A nanobody against ribosomal protein L29

A surface that mixes charged side chains, exposed backbone and hydrophobic patches poses an awkward problem: a binder must cover the greasy parts while replacing the water it strips from the polar ones. The target here, 50S ribosomal protein L29 from Bacillota, presents such a surface across its helices and loops.

Target sequence: MNKPYLSAEEQYKEILNNEEIERIQDTELQEIRRKYWNLRHKVALDEAHISDQELGQVLDNLKAKEQAEILRYRQKKGV

Starting nanobody: QWQLVESGGGLVQAGGSLRLSCTASGRTSSPRIMGWYRQTAGNEREWVAYIVRRGLADYADSVKGRFTISRDNAKNTVYLQMNSLKPEDTAVYYCAATNAKDIFFISRGDYYSWGQGTPVTVSS

Folding the sequences together gives this model.
């Protein structure tokens, strides 16, 4: 392990970069954060199906879904 | 395909700031992705940051919180605002641009057009 795992506070930040996600210790949480990182990039690059006018709302919806998944994860794990 | 011209490099004290600029020319549309890499002597280029045309950005851990990437699509220009500079930020900074659509390849840097580089020296 070249870098320390993220603290509890750090891993629940609204936005994590790719390298920060690699530093999440619990694989279930890491997979949730990775999924939404991937989805945000996919929608930002999909100019054919998602207009510039729609992009903000699509990203906001992804943020809300991610927050909901994180909340369910935390409730399940008691953290 | 793009001709990339960097500017803004130089000598700065530790704790200081610099703003790098890079303008892409030679095509009418803006690059889908623009970014910055850096290189020290004897080492491979290290990814620093990228930004897609629509504003989504990502950063290497070593610079997150200190560097901010932005772009002006009308000018085909990407910027790197570098704050709280450290001696280990000393490098030649390269601008990069690509129309790659797959985020996996974006991270690798394999399909970028490259600038000539602008040197940054951070003194202690």
């Amino acid at each position: 392990m070249n870098k320390p795992y993220l603290s509890a506070e750090e891993q629940y930040k609204e936005i994590l970069n790719n390298e920060e996600i690699e530093r999440i210790q619990d694989t279930e949480l890491q997979e949730i954060r990775r999924k939404y990182w991937n989805l945000r990039h996919k929608v930002a690059l999909d100019e054919a199906h998602i207009s510039d006018q729609e992009l903000g709302q699509v990203l906001d919806n992804l943020k809300a879904k991610e927050q909901a998944e994180i909340l369910r994860y935390r409730q399940k794990k008691g953290v | 395909q793009w001709q990339l011209v960097e500017s803004g490099g130089g000598l700065v004290q530790a704790g200081g700031s610099l703003r790098l600029s890079c303008t892409a020319s030679g095509r009418t549309s803006s690059p889908r992705i623009m970014g910055w890499y850096r290189q020290t002597a004897g080492n491979e280029r290290e990814w620093v940051a990228y930004i897609v045309r629509r504003g989504l950005a990502d950063y290497a851990d070593s610079v997150k919180g200190r560097f901010t990437i932005s772009r002006d699509n009308a000018k085909n220009t990407v910027y790197l605002q570098m704050n709280s500079l450290k001696p280990e930020d000393t490098a030649v900074y390269y601008c990069a641009a690509t129309n790659a659509k797959d985020i996996f390849f974006i991270s690798r840097g394999d399909y970028y057009s490259w600038g000539q580089g602008t040197p940054v020296t951070v003194s202690s």

All structures and effects on binding are computed, not measured, and may be mistaken. Numbering runs sequentially along each chain, without an antibody scheme. Mutations are always in the binder, and each candidate is made from and compared with the best design so far, the reference.

The first candidate is p.Arg54Glu + p.Tyr59Gly, both in CDR2. Arg54 hydrogen-bonds to the backbone of target Val43, Ala44, Asp46, Ile50 and Ser51, lies against Glu47 and Leu55, and forms a salt bridge with Asp52. The backbone of binder Tyr59 bonds to target Asn17. Predicted binding is greatly reduced, and no reliable placement emerges. A carboxylate is probably repelled by this acidic loop, though the glycine may also loosen the binder.

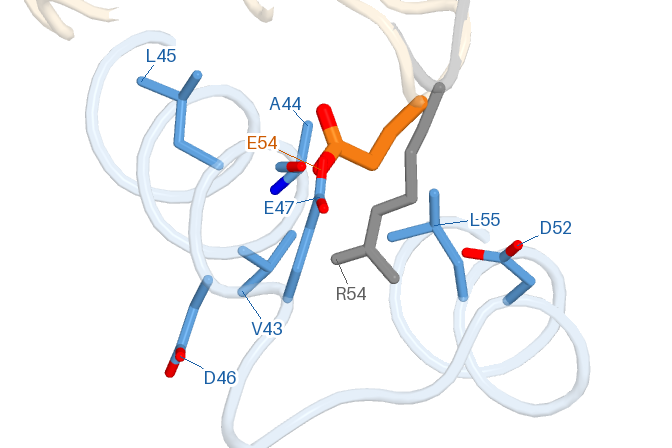
p.Arg54Glu overlaid on the reference pose near target Glu47 and Asp52, with the old side chain gray, the new one orange and target residues blue. Only one of the repeated predictions is pictured each time, with dashes for its possible hydrogen bonds; the text follows the consensus of the predictions, so the two can differ.

In p.Arg54Phe + p.Leu56Asn, the same arginine changes along with a CDR2 leucine that rests on target Arg40, His41 and Ala44. The calculation strongly disfavors the pair and leaves the complex uncertain. Phenylalanine's ring cannot donate arginine's hydrogen bonds, and asparagine offers less nonpolar surface than leucine, so either could be responsible.

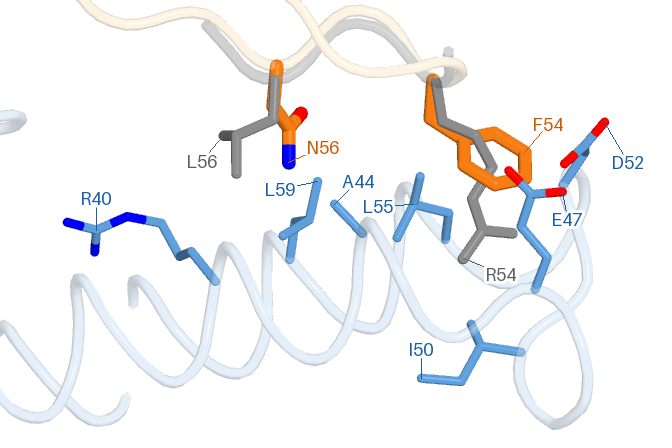
p.Arg54Phe + p.Leu56Asn overlaid on the reference pose near target Arg40, Ala44 and Asp52.

The mutation p.Tyr112Asp replaces a CDR3 tyrosine that has no stable contact with the target. Predicted binding is improved, and this becomes the reference. The aspartate makes no stable contact either, so the interface does not explain the gain.

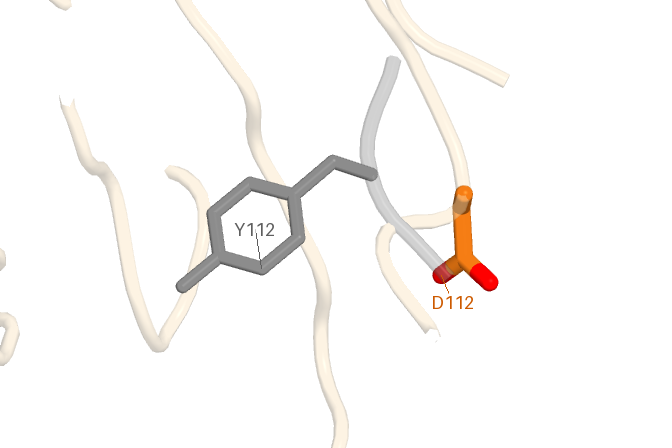
p.Tyr112Asp, with no target residue close enough to draw.

With p.Val52Thr + p.Asn99Thr, a CDR2 valine touching target Leu45 changes alongside a CDR3 asparagine with no regular partner. The candidate underperforms badly in silico, and its position on the target is uncertain. Threonine keeps valine's shape but may put a hydroxyl against a hydrophobic surface; an effect at position 99 cannot be excluded.

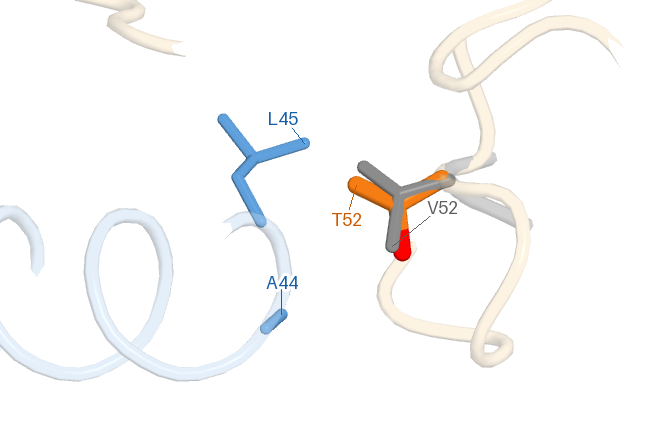
p.Val52Thr beside target Ala44 and Leu45.

Next comes p.Arg32Leu + p.Phe105Lys. Arg32 in CDR1 touches target Leu45 and hydrogen-bonds to its backbone, while Phe105 in CDR3 has no consistent partner. The candidate outperforms the reference in silico, and both mutations are carried forward. Leu32 gives up the hydrogen bond but still meets target Leu45, and Lys105 remains unengaged. Pairing two leucines is chemically reasonable, but the credit cannot be assigned to either mutation.

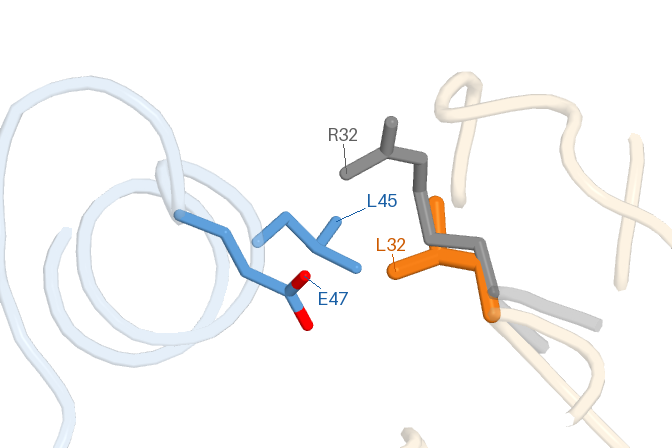
p.Arg32Leu beside target Leu45 and Glu47.

The pair p.Asp58Glu + p.Ile103Asp alters two neighbors of target Trp37. Asp58 in CDR2 contacts target Asn17, Asn18 and Trp37, hydrogen-bonding to the tryptophan and the Asn18 backbone. Ile103 in CDR3 covers target Trp37 and His41. Affinity is expected to fall sharply. Glu58 keeps both hydrogen bonds but fits less closely against target Asn18, Asp103 loses target His41, and binder Asp61 no longer rests on target Glu19. Placing a charge against an aromatic surface is a plausible cost, as is the longer side chain at 58.

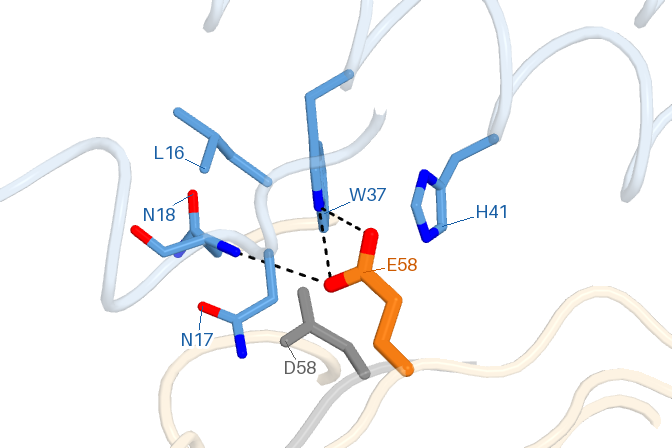
p.Asp58Glu among target Asn17, Asn18 and Trp37.

In p.Leu32Arg + p.Ile103Ser, the leucine on target Leu45 reverts to arginine, and the isoleucine over target Trp37 and His41 becomes small and polar. Predicted binding is much reduced. Arg32 still meets target Leu45 and Arg54 gains a bond to the target Ser51 backbone, but Ser103 reaches only His41. Uncovering Trp37 may matter, although the reversion could contribute.

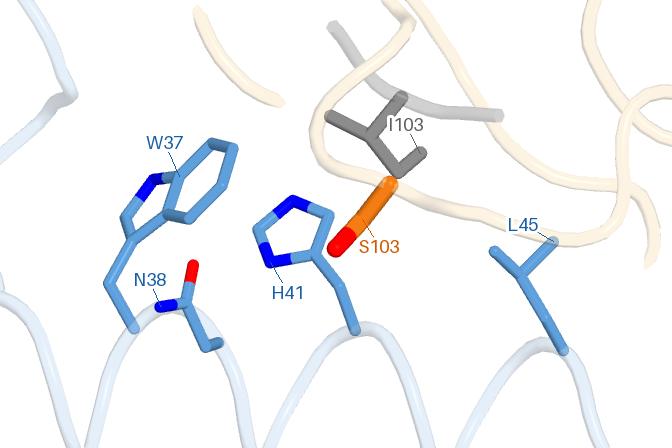
p.Ile103Ser near target Trp37, His41 and Leu45.

The candidate p.Arg54Asn + p.Asp58Leu changes both the arginine in the target's acidic loop and the aspartate bonded to target Asn18 and Trp37. It is heavily disfavored by the calculation. The nanobody sits differently, with Asn54 bonding only to the backbone of target Ala44 and Leu58 finding no lasting partner. These two polar sites probably help set the binder's orientation.

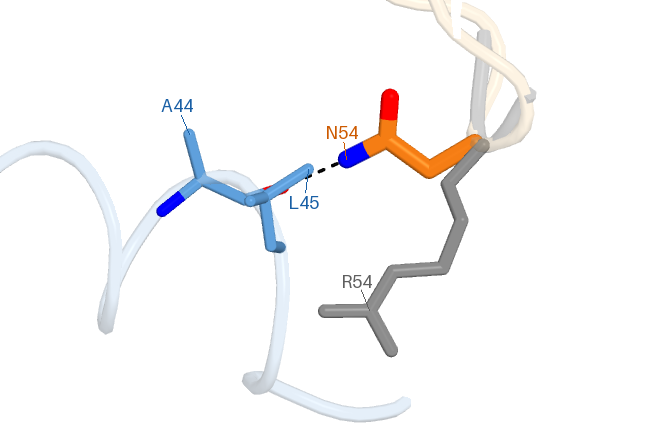
p.Arg54Asn near target Ala44 and Leu45, with the earlier binder overlaid on the new pose.

Two prolines enter CDR3 with p.Phe104Pro + p.Ser107Pro, replacing residues that have no persistent target contact. The pair is expected to enhance affinity and joins the reference. Pro104 stays unengaged and Pro107 only grazes target Asn18, but neighboring Ile103 now also reaches target Lys42. Proline restricts the backbone, so one or both may hold the loop in a useful shape.

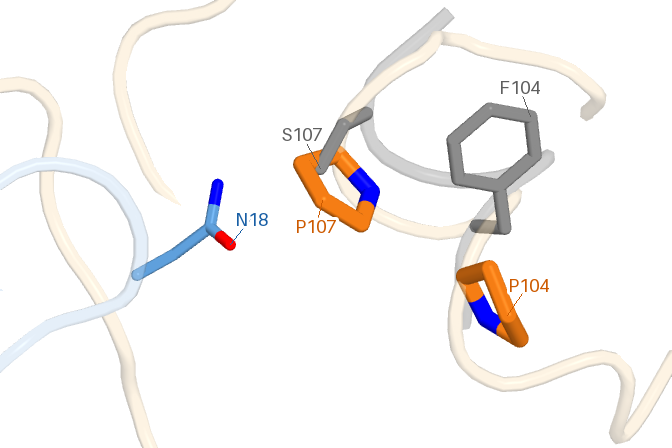
p.Phe104Pro + p.Ser107Pro with target Asn18.

In the same loop, p.Ile106Val + p.Pro107Ile replaces an isoleucine that brushes target His41 and Leu45 and the proline beside target Asn18. Predicted binding is essentially unchanged, so the reference stands. Ile107 settles against Asn18, while Val106 makes no stable contact and Ile103 loses target Lys42. Small gains and losses may cancel.

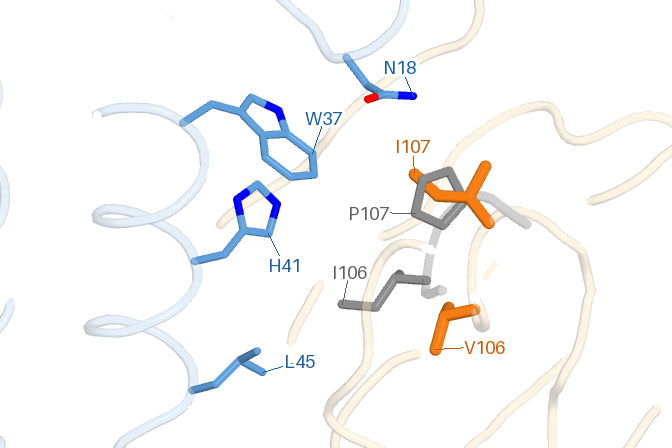
p.Ile106Val + p.Pro107Ile near target Asn18, Trp37, His41 and Leu45.

The candidate p.Val52Phe + p.Leu56Ile reshapes two hydrophobic CDR2 residues, the valine on target Leu45 and the leucine on target Arg40, His41 and Ala44. It underperforms by a wide margin in silico. Phe52 spreads over target His41, Ala44 and Leu45, while Ile56 keeps Ala44 but trades Arg40 and His41 for target Leu59. Binder Asp58 also loses its close fit with target Asn18. Both replacements are nonpolar, which suggests that shape matters here as well as hydrophobicity.

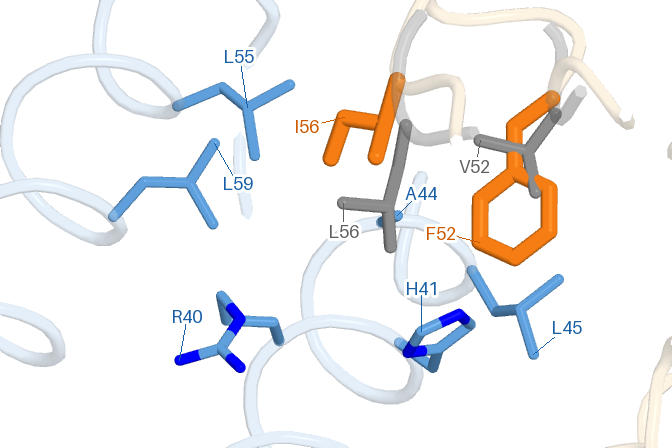
p.Val52Phe + p.Leu56Ile near target Arg40, His41, Ala44, Leu45 and Leu59.

On its own, p.Arg54Gly removes the side chain that bridges to target Asp52 and bonds to the backbone of Val43, Ala44, Asp46 and Ile50. Predicted binding drops steeply, with no dependable arrangement of the complex. This isolates position 54, and the lost polar network is the likeliest cause, though glycine also adds flexibility.

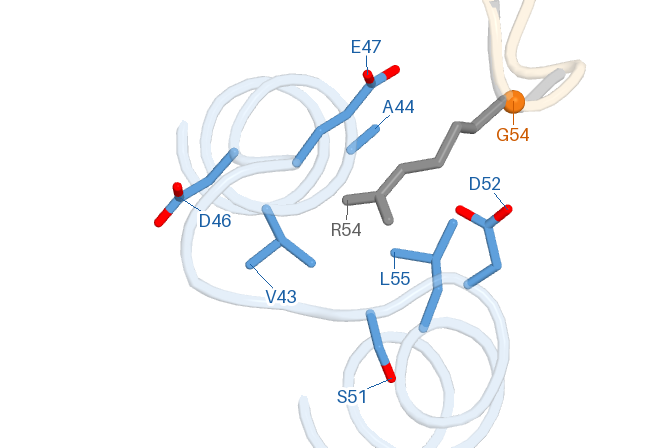
p.Arg54Gly overlaid on the reference pose near target Val43, Ala44, Asp46 and Asp52.

In p.Arg53Tyr + p.Asp58Leu, a CDR2 arginine that forms a salt bridge with target Glu47 changes together with the aspartate bonded to target Asn18 and Trp37. The calculation strongly disfavors this candidate and cannot place it reliably. Tyrosine lacks the charge for the bridge and leucine's side chain cannot accept hydrogen bonds, so both may cost something.

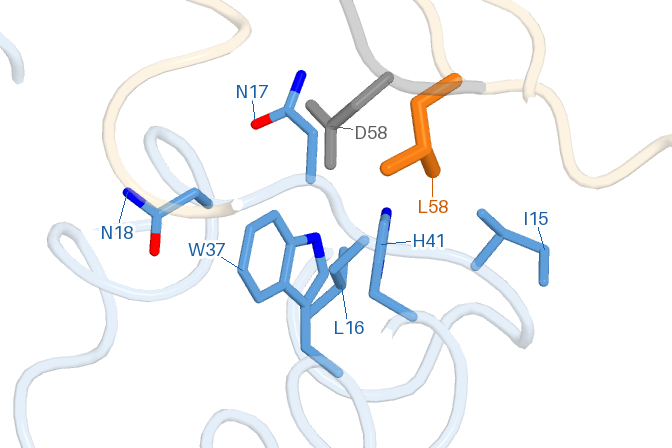
p.Asp58Leu near target Asn17, Asn18 and Trp37.

The pair p.Arg54Tyr + p.Tyr59Ser replaces the arginine paired with target Asp52 and a tyrosine that now only skims target Asn17. A large reduction in affinity is expected, and the binding geometry is unresolved. A single phenolic hydroxyl is probably a poor substitute for a charged group that donates hydrogen bonds in several directions. The serine's share is unknown.

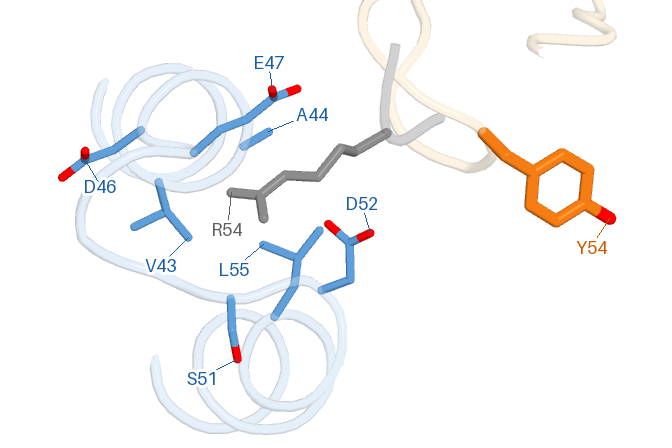
p.Arg54Tyr overlaid on the reference pose near target Asp46, Glu47 and Asp52.

With p.Arg54Lys + p.Ile103Ala, lysine takes the arginine's place in the acidic loop, and alanine replaces an isoleucine that now spans target Trp37, His41, Lys42 and Leu45. Predicted binding is greatly reduced. Lys54 keeps the salt bridge to target Asp52 and the contacts with Glu47 and Leu55, but of the backbone bonds only that to Ile50 survives. Ala103 reaches just Trp37 and His41, and binder Asp58 loses its hold on target Asn18. New contacts, including binder Pro104 on target Trp37, do not compensate. Charge alone seems insufficient at 54, although the alanine confounds the comparison.

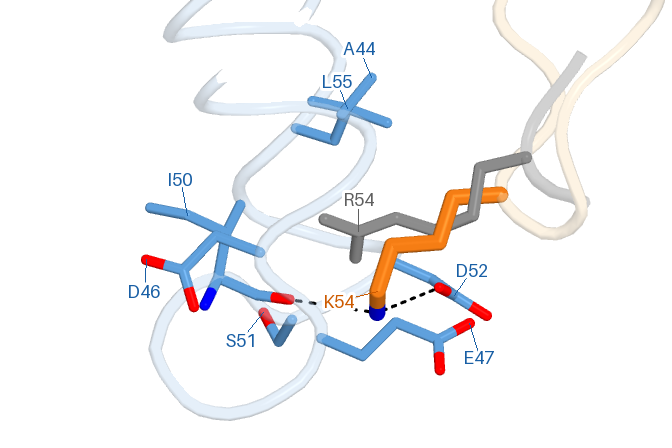
p.Arg54Lys among target Glu47, Ile50, Asp52 and Leu55.

The candidate p.Asp58Arg + p.Pro107Val reverses the charge beside target Asn17, Asn18 and Trp37 and replaces the proline at the edge of Asn18. It falls far short of the reference in silico. Arg58 loses the aspartate's hydrogen bonds and lies against target Ile15 and His41, close to the positive Arg40. Among other shifts, framework Asp61 loses its salt bridge to target Lys3. Lost bonds and charge repulsion are likely causes, though the valine is not tested separately.

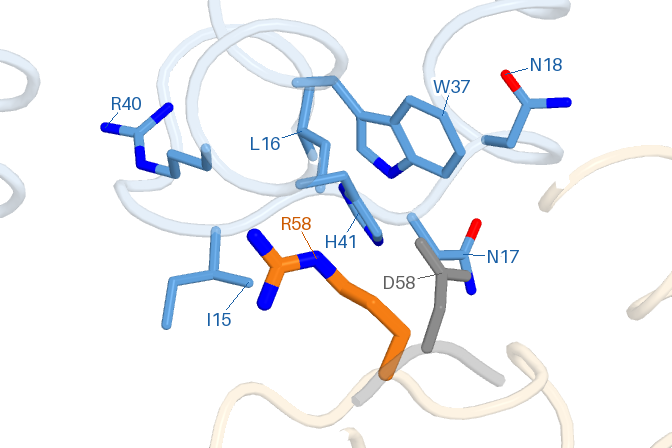
p.Asp58Arg near target Ile15, Trp37, Arg40 and His41.

The single mutation p.Arg54Ile puts a branched hydrocarbon where arginine bonds to the target backbone and lies along Glu47 and Leu55. It is strongly disfavored by the calculation, which finds no trustworthy placement. Nonpolar bulk apparently cannot stand in for the hydrogen bonds and salt bridge.

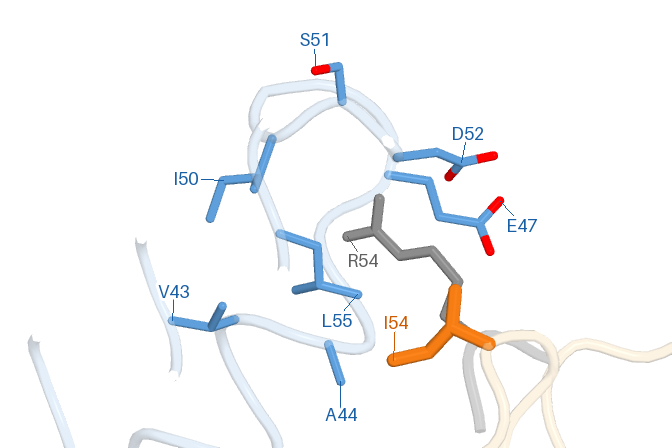
p.Arg54Ile overlaid on the reference pose near target Glu47, Ile50, Asp52 and Leu55.

In p.Tyr50Asn + p.Arg54Tyr, the same arginine changes with a CDR2 tyrosine that both leans on and hydrogen-bonds to target His41. Predicted binding is much reduced, and the complex is poorly defined. Asparagine may be too short to reach the histidine, but losing the arginine could be explanation enough.

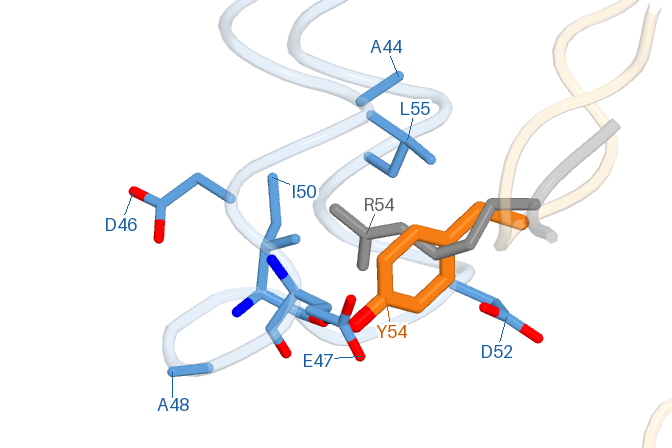
p.Arg54Tyr near target Ala44, Asp46, Glu47 and Asp52.

The best design overall is p.Arg32Leu + p.Phe104Pro + p.Phe105Lys + p.Ser107Pro + p.Tyr112Asp. Its predicted binding is greatly improved over the start, and its interface is modelled with confidence.

Final nanobody: QWQLVESGGGLVQAGGSLRLSCTASGRTSSPLIMGWYRQTAGNEREWVAYIVRRGLADYADSVKGRFTISRDNAKNTVYLQMNSLKPEDTAVYYCAATNAKDIPKIPRGDYDSWGQGTPVTVSS

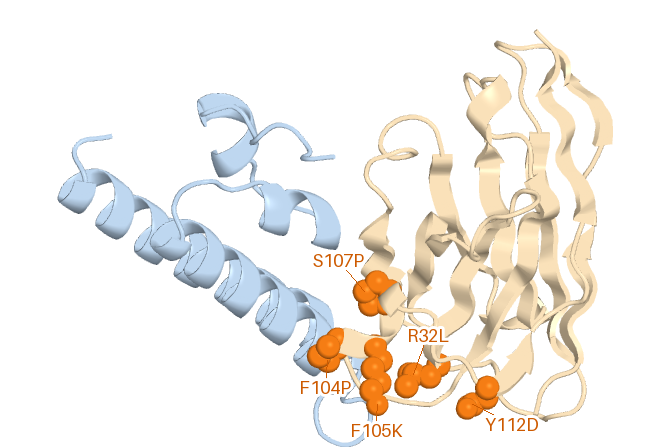
The final complex, with the target pale blue, the binder pale orange and the side chains that differ from the start as orange spheres.

The predictions favor leaving the CDR2 contacts intact. The clearest preference is arginine at 54, which bonds to exposed backbone where a target helix runs into a loop and pairs with target Asp52. Every candidate that replaces it is strongly disfavored, including two single mutations. Aspartate appears preferred at 58, bonding to target Asn18 and Trp37, as does a sizeable hydrophobic residue such as isoleucine at 103, covering target Trp37, His41, Lys42 and Leu45. The evidence at both positions comes from paired mutations.

Around these, the favored design gathers binder Leu32, Ile33 and Val52 on target Leu45, sets binder Tyr50 and Leu56 against target His41, and pairs binder Arg53 with target Glu47. The framework adds salt bridges, from Asp61 to target Lys3 and Arg23 and from Lys64 to target Glu20, though neither position is varied. The calculations argue against polar or reshaped side chains at 52 and 56, small or charged ones at 103, and longer, nonpolar or positive ones at 58. The predicted gains come from candidates that preserve this core and mostly alter CDR3 residues with little direct target contact.